The target is the bacterial large ribosomal subunit protein bL21.

Target sequence: MYAIIESGGMQFRVEPGLKLNVPRIQAEEGDPVKLDRVMLVADGEKVSVGNPLVEGASVDAQVVEHGRGSKITVYKRKKRKGYEKTIGHRQDYTRIEIKSINT

Starting binder sequence: MYEEVVKELKTYSKAELEEILRTVQRNLARAEKFPGDDPDGNHQIVKDFWTVIIETARELLRERQ

All structures and binding effects described here are inferred by computation rather than observed.

If D37R+N42Q is introduced, predicted binding stays about the same. The binder's loop residue D37 rests against target I72 and Q91, while N42, in helix 3, meets target F12 and hydrogen-bonds to the R13 backbone. Both replacements only graze the target, and binder H43 loses its hydrogen bond to the target's Q11 backbone. These contacts seem dispensable here, and the starting design remains the current lead.

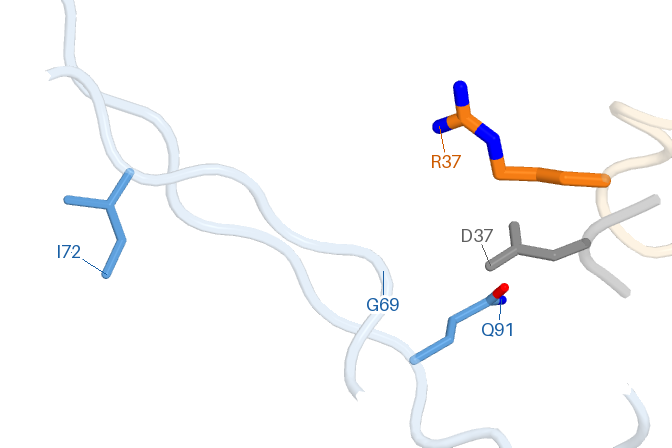
D37R near target G69, I72 and Q91, with the old side chain gray, the new one orange and target residues blue. Only one of the repeated predictions is pictured each time, with dashes for its possible hydrogen bonds; the text counts only contacts that most of the models share.

The next candidate, R30E+F34E+D40K+V46T, has weaker predicted affinity. Binder R30, in helix 2, gives up its salt bridge to target E6. In helix 3, V46 lies across target I4, Q11, F12 and R13, whereas the more polar threonine keeps only I4 and hydrogen-bonds to the R13 backbone. In the loop, E34 reaches target M10 and Q11, and K40 makes no lasting contact. The new polar contacts may be poor compensation for lost packing.

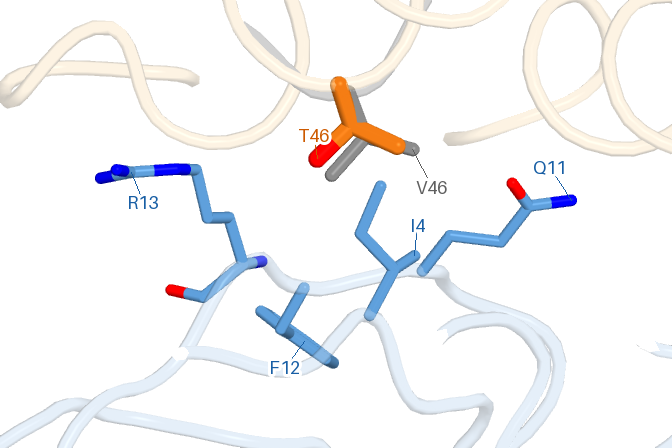
V46T among target I4, Q11, F12 and R13.

The modeled complex suggests that Y12W+D37K loosens binding relative to the current lead. In the binder's first loop, tryptophan settles against target V49, which tyrosine only brushes. K37 keeps target I72 but loses Q91. Since the D37R candidate tolerates a weakened Q91 contact, these changes do not clearly explain the decline.

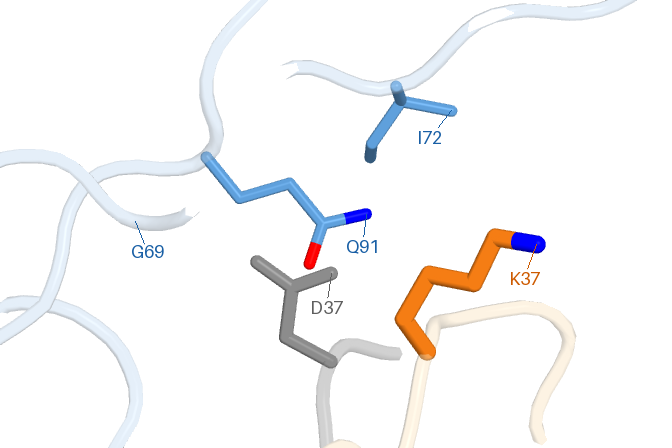
D37K beside target G69, I72 and Q91.

The R30S+D37E variant is predicted to bind much as the current lead does, and is not adopted. Serine is too short to replace the salt bridge to target E6, but it also removes a positive charge close to target R37, so lost attraction and relieved repulsion may cancel. Binder E37 makes no persistent contact, and the hydrogen bond from binder H43 again disappears without evident cost.

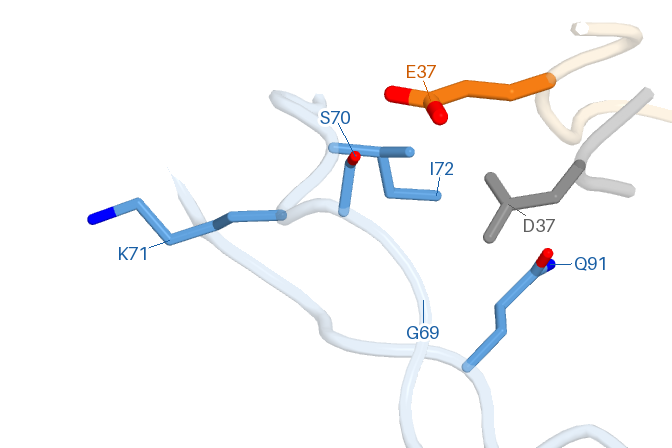
D37E near target K71, I72 and Q91.

With K7L+F34Y+H43F+F49R applied, predicted binding is greatly reduced. The binder cannot be placed reliably, so only the original contacts are informative. K7, in helix 1, forms a salt bridge with target E45, F34 touches target G9, and H43 meets target M10 and Q11. F49, in helix 3, covers target Y2, I4 and L40. A charged arginine on that hydrophobic patch is a plausible cause, though it is not tested alone.

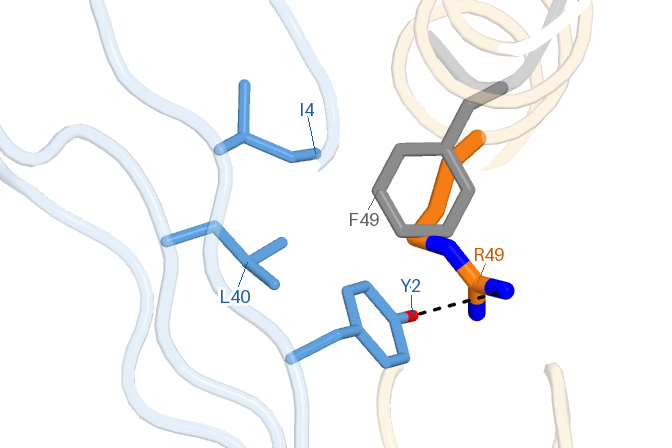
F49R at target Y2, I4 and L40.

The binder bearing E4I+V5F+N27L+W50V is expected to engage the target far less tightly, again with no dependable bound structure. In the current lead, helix 1 residues E4 and V5 flank target V47, with E4 hydrogen-bonded to target Y2. N27, in helix 2, contacts target Q11 and M39. W50, in helix 3, spans target I4, M39 and L40 and hydrogen-bonds to Q11. Valine offers neither the indole's breadth nor its hydrogen-bond donor, which may contribute.

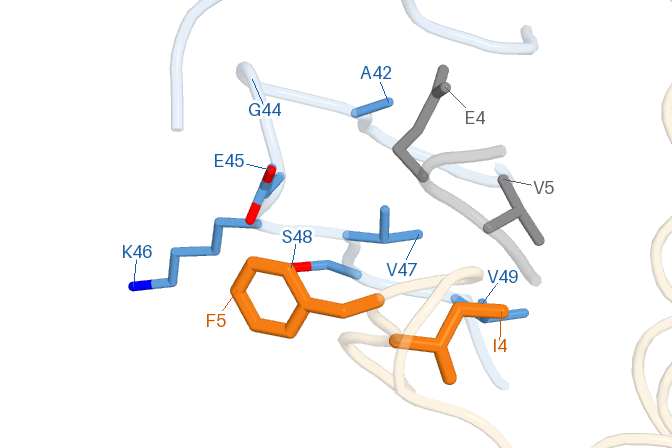
E4I+V5F laid onto the earlier design's pose, near target E45, K46, V47 and V49.

If E4M+N42A is introduced, predicted binding is impaired. Methionine leaves target Y2 and V47 for G44, and alanine is too short to maintain contact with target F12 and R13. Each mutation removes a polar side chain along with its hydrogen bond, and either could be responsible.

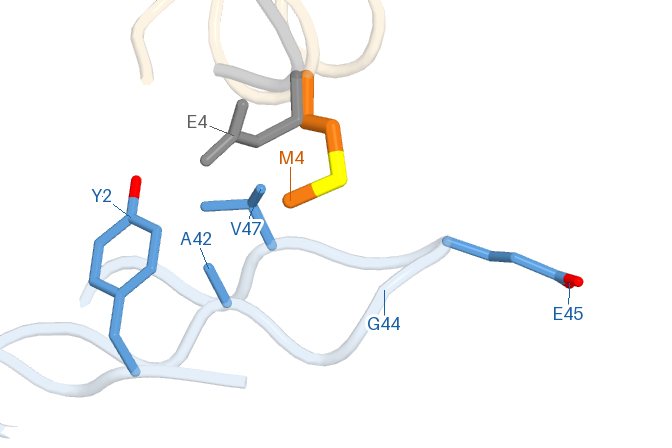
E4M near target Y2, G44 and V47.

Combining M1G+I20A improves predicted affinity, and this candidate becomes the current lead. At the binder's amino terminus, M1 contacts target Y2 and R13, which glycine scarcely reaches. In helix 2, alanine gives up the contact between I20 and target V49. Lost contacts do not explain a gain, although smaller side chains might let the helices seat more comfortably.

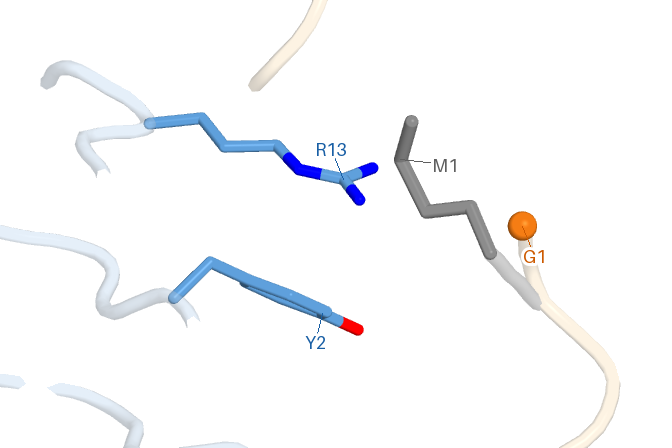
M1G beside target Y2 and R13.

The modeled complex suggests that E8D+R30Q+N42L+W50Y loosens binding severely. Binder Y50 retains target I4 and the hydrogen bond to Q11, but no longer covers M39 and L40. L42 moves from target F12 and R13 to L20, and Q30 reduces the salt bridge with target E6 to a hydrogen bond. In helix 1, D8 bonds to the target's V47 backbone, while E4 loses target Y2 and V47. The tyrosine's smaller hydrophobic footprint is one likely factor among several.

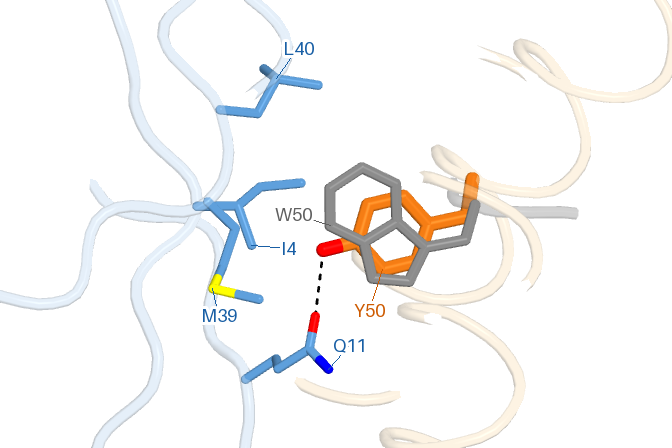
W50Y against target I4, Q11, M39 and L40.

The E4K+R30Y variant is a weaker predicted binder than the current lead. Lysine, like methionine earlier, abandons target Y2 and V47 for G44, here bonding to its backbone. Tyrosine exchanges the salt bridge to target E6 for contact with G9. The recurring shift at binder position 4 suggests that G44 is a poor substitute for Y2.

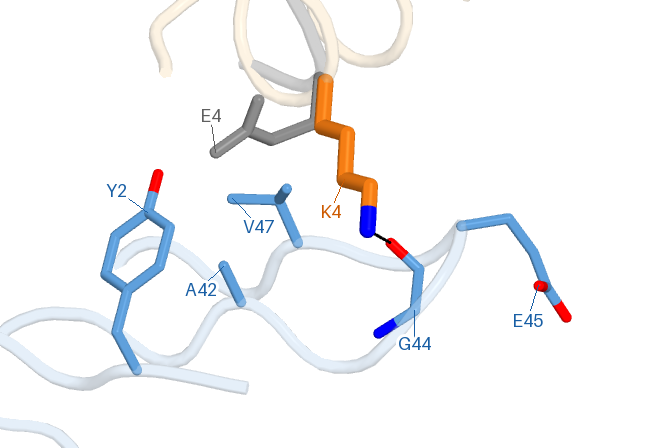
E4K near target Y2, G44 and V47.

With G1K+E4K+G36K+D37A applied, binding is presumably reduced. K4 only skims target G44 and V47, and the new loop residues K1, K36 and A37 find no stable partners. Binder K7 also loses its salt bridge to target E45, and D40 its hydrogen bond to the target's N21 backbone. The added positive charge thus brings no new ion pair, and helix 1 appears less well anchored.

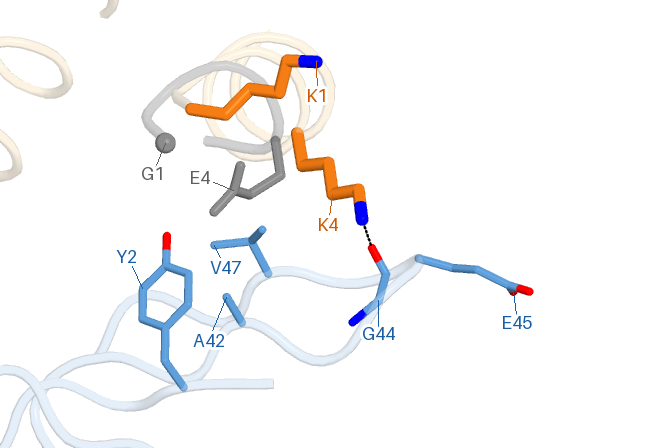
G1K+E4K near target Y2, G44, E45 and V47.

The binder bearing R30Y+D40T is predicted to engage the target about as tightly as the current lead, which is retained. Y30 again trades target E6 for G9, a contact that binder F34 now loses, and T40 drops the hydrogen bond to target N21. Tolerance of R30Y here points toward E4K as the liability in their earlier pairing, though neither is isolated.

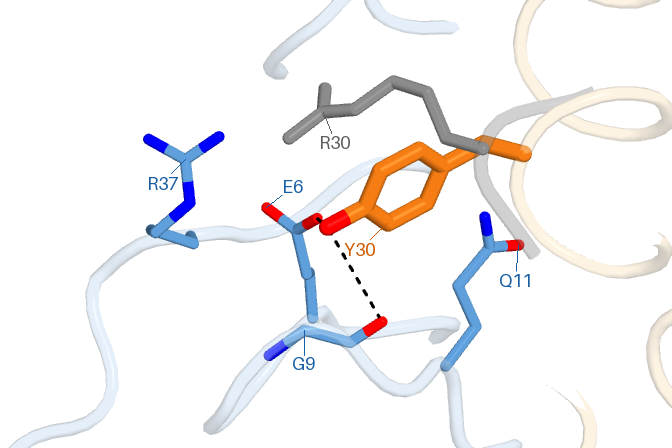
R30Y among target E6, G9, Q11 and R37.

If T23N+F34K is introduced, predicted binding is essentially unchanged, and the current lead stands. In helix 2, asparagine preserves the threonine's hydrogen bond to target N51 and its contact with P52, so either small polar residue seems suited to this loop. Lysine touches target G9 as phenylalanine does, suggesting that binder position 34 needs no aromatic ring.

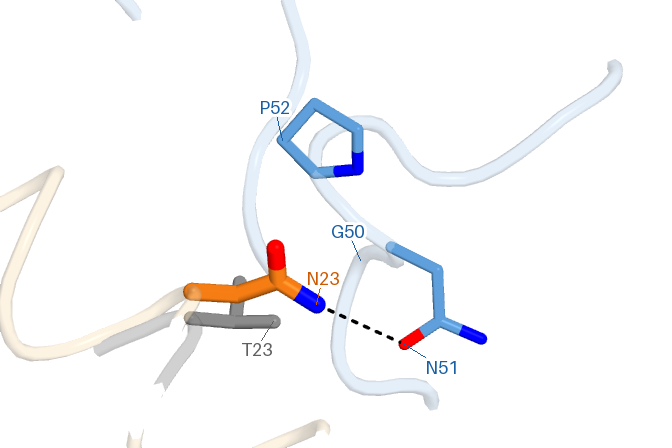
T23N beside target G50, N51 and P52.

The pair E8L+A31F weakens predicted affinity. Leucine lies against target V47 just as glutamate does, and phenylalanine, in helix 2, makes fuller contact with target Q11 than alanine. However, binder E4 shifts from target Y2 and V47 to E45, and F34 picks up target F12 and N21. The added hydrophobic bulk may disturb the fit, and a decline once more accompanies loss of the Y2 hydrogen bond.

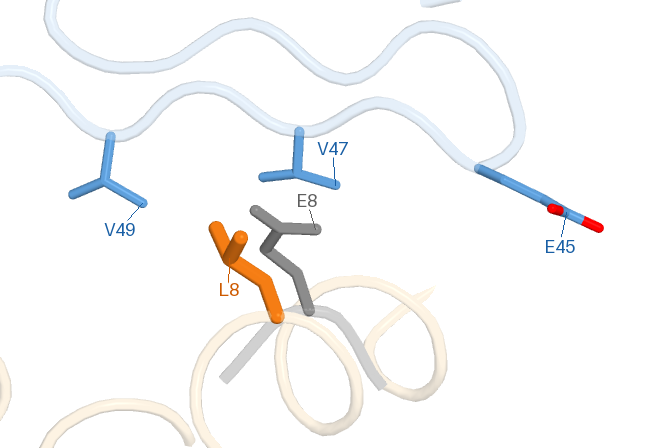
E8L near target E45, V47 and V49.

The modeled complex suggests that E8V+V46Y+F49G+W50V loosens binding drastically, with no trustworthy placement of the binder. Besides altering the contact of E8 with target V47, this candidate remakes the helix 3 face covering target I4, M39 and L40. Tyrosine may crowd the space that V46 fills, while glycine and valine strip away hydrophobic surface. Glycine also tends to destabilize helices.

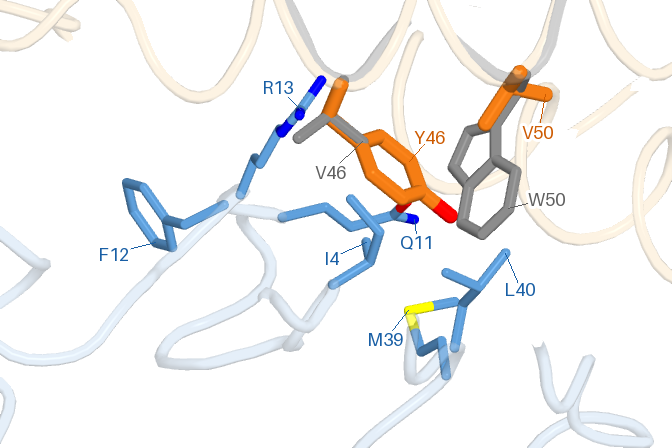
V46Y+W50V laid onto the earlier design's pose, over target I4, Q11, F12, R13, M39 and L40.

The A31L+N42Q variant is a stronger predicted binder and becomes the current lead. Leucine rests on target Q11, which alanine hardly reaches. Glutamine keeps both the contact with target F12 and the hydrogen bond to the R13 backbone. Binder D40 gains target L20, while H43 releases target M10 and Q11. Leucine may fill space more gently than phenylalanine, but with N42Q also present, neither mutation can take sole credit.

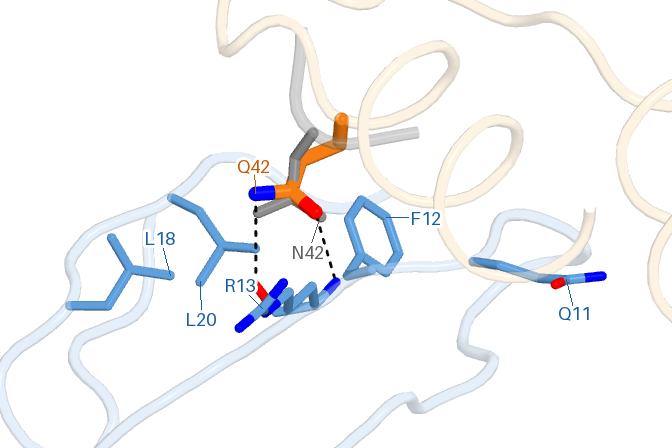
N42Q near target Q11, F12, R13 and L20.

With E4H+E19R+P39E+F49L applied, binding is presumably enhanced, and all four mutations are carried forward. Unlike methionine or lysine, histidine keeps both the hydrogen bond and the packing with target Y2. L49 leaves that tyrosine but still covers target I4 and L40. R19, in helix 2, gives up a hydrogen bond to target N51, and loop residue E39 only approaches target K71. Elsewhere, binder Y2 and Y12 gain hydrogen bonds to target R13 and the V47 backbone, respectively, while binder D37 and D40 lose theirs. The gain may reflect this wider adjustment.

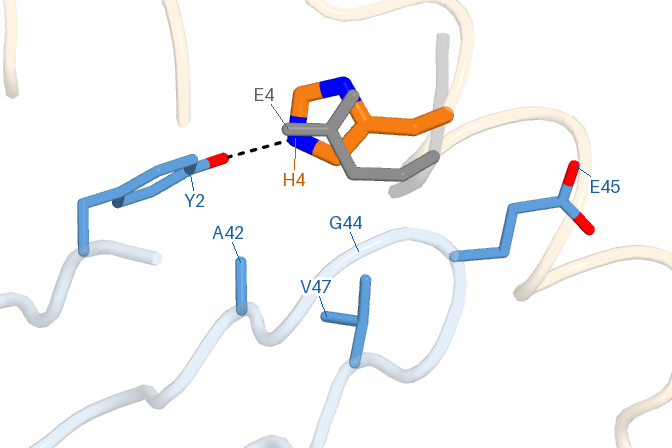
E4H near target Y2, E45 and V47.

This last candidate is the best overall, with a confidently modeled interface and far stronger predicted binding than the starting design. It carries M1G+E4H+E19R+I20A+A31L+P39E+N42Q+F49L.

Final binder sequence: GYEHVVKELKTYSKAELERALRTVQRNLARLEKFPGDDEDGQHQIVKDLWTVIIETARELLRERQ

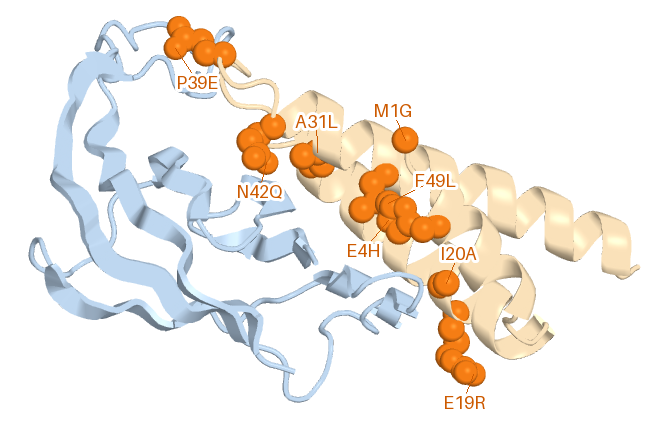
The final complex, with the target pale blue, the binder pale orange and side chains that differ from the start as orange spheres.

The predictions favor a binder whose helix 3 covers target I4, M39 and L40 and the neighboring Q11–R13 strand. This calls for a compact hydrophobic side chain such as valine at binder position 46, leucine or phenylalanine at 49, and tryptophan at 50, which combines broad packing with a hydrogen bond to target Q11. Around this core, they favor an amide at 42, leucine at 31, a small polar residue at 23, and histidine or glutamate at 4 to hydrogen-bond with target Y2. The final design also retains binder K7 against target E45 and binder N27 against target Q11 and M39. Small residues suffice at binder positions 1 and 20, while 30, 34 and 37 tolerate some variation.

The changes to avoid, as far as these combined mutations reveal, are replacing binder W50 with a smaller residue, placing charge or glycine at 49, putting threonine or tyrosine at 46, and drawing position 4 away from target Y2.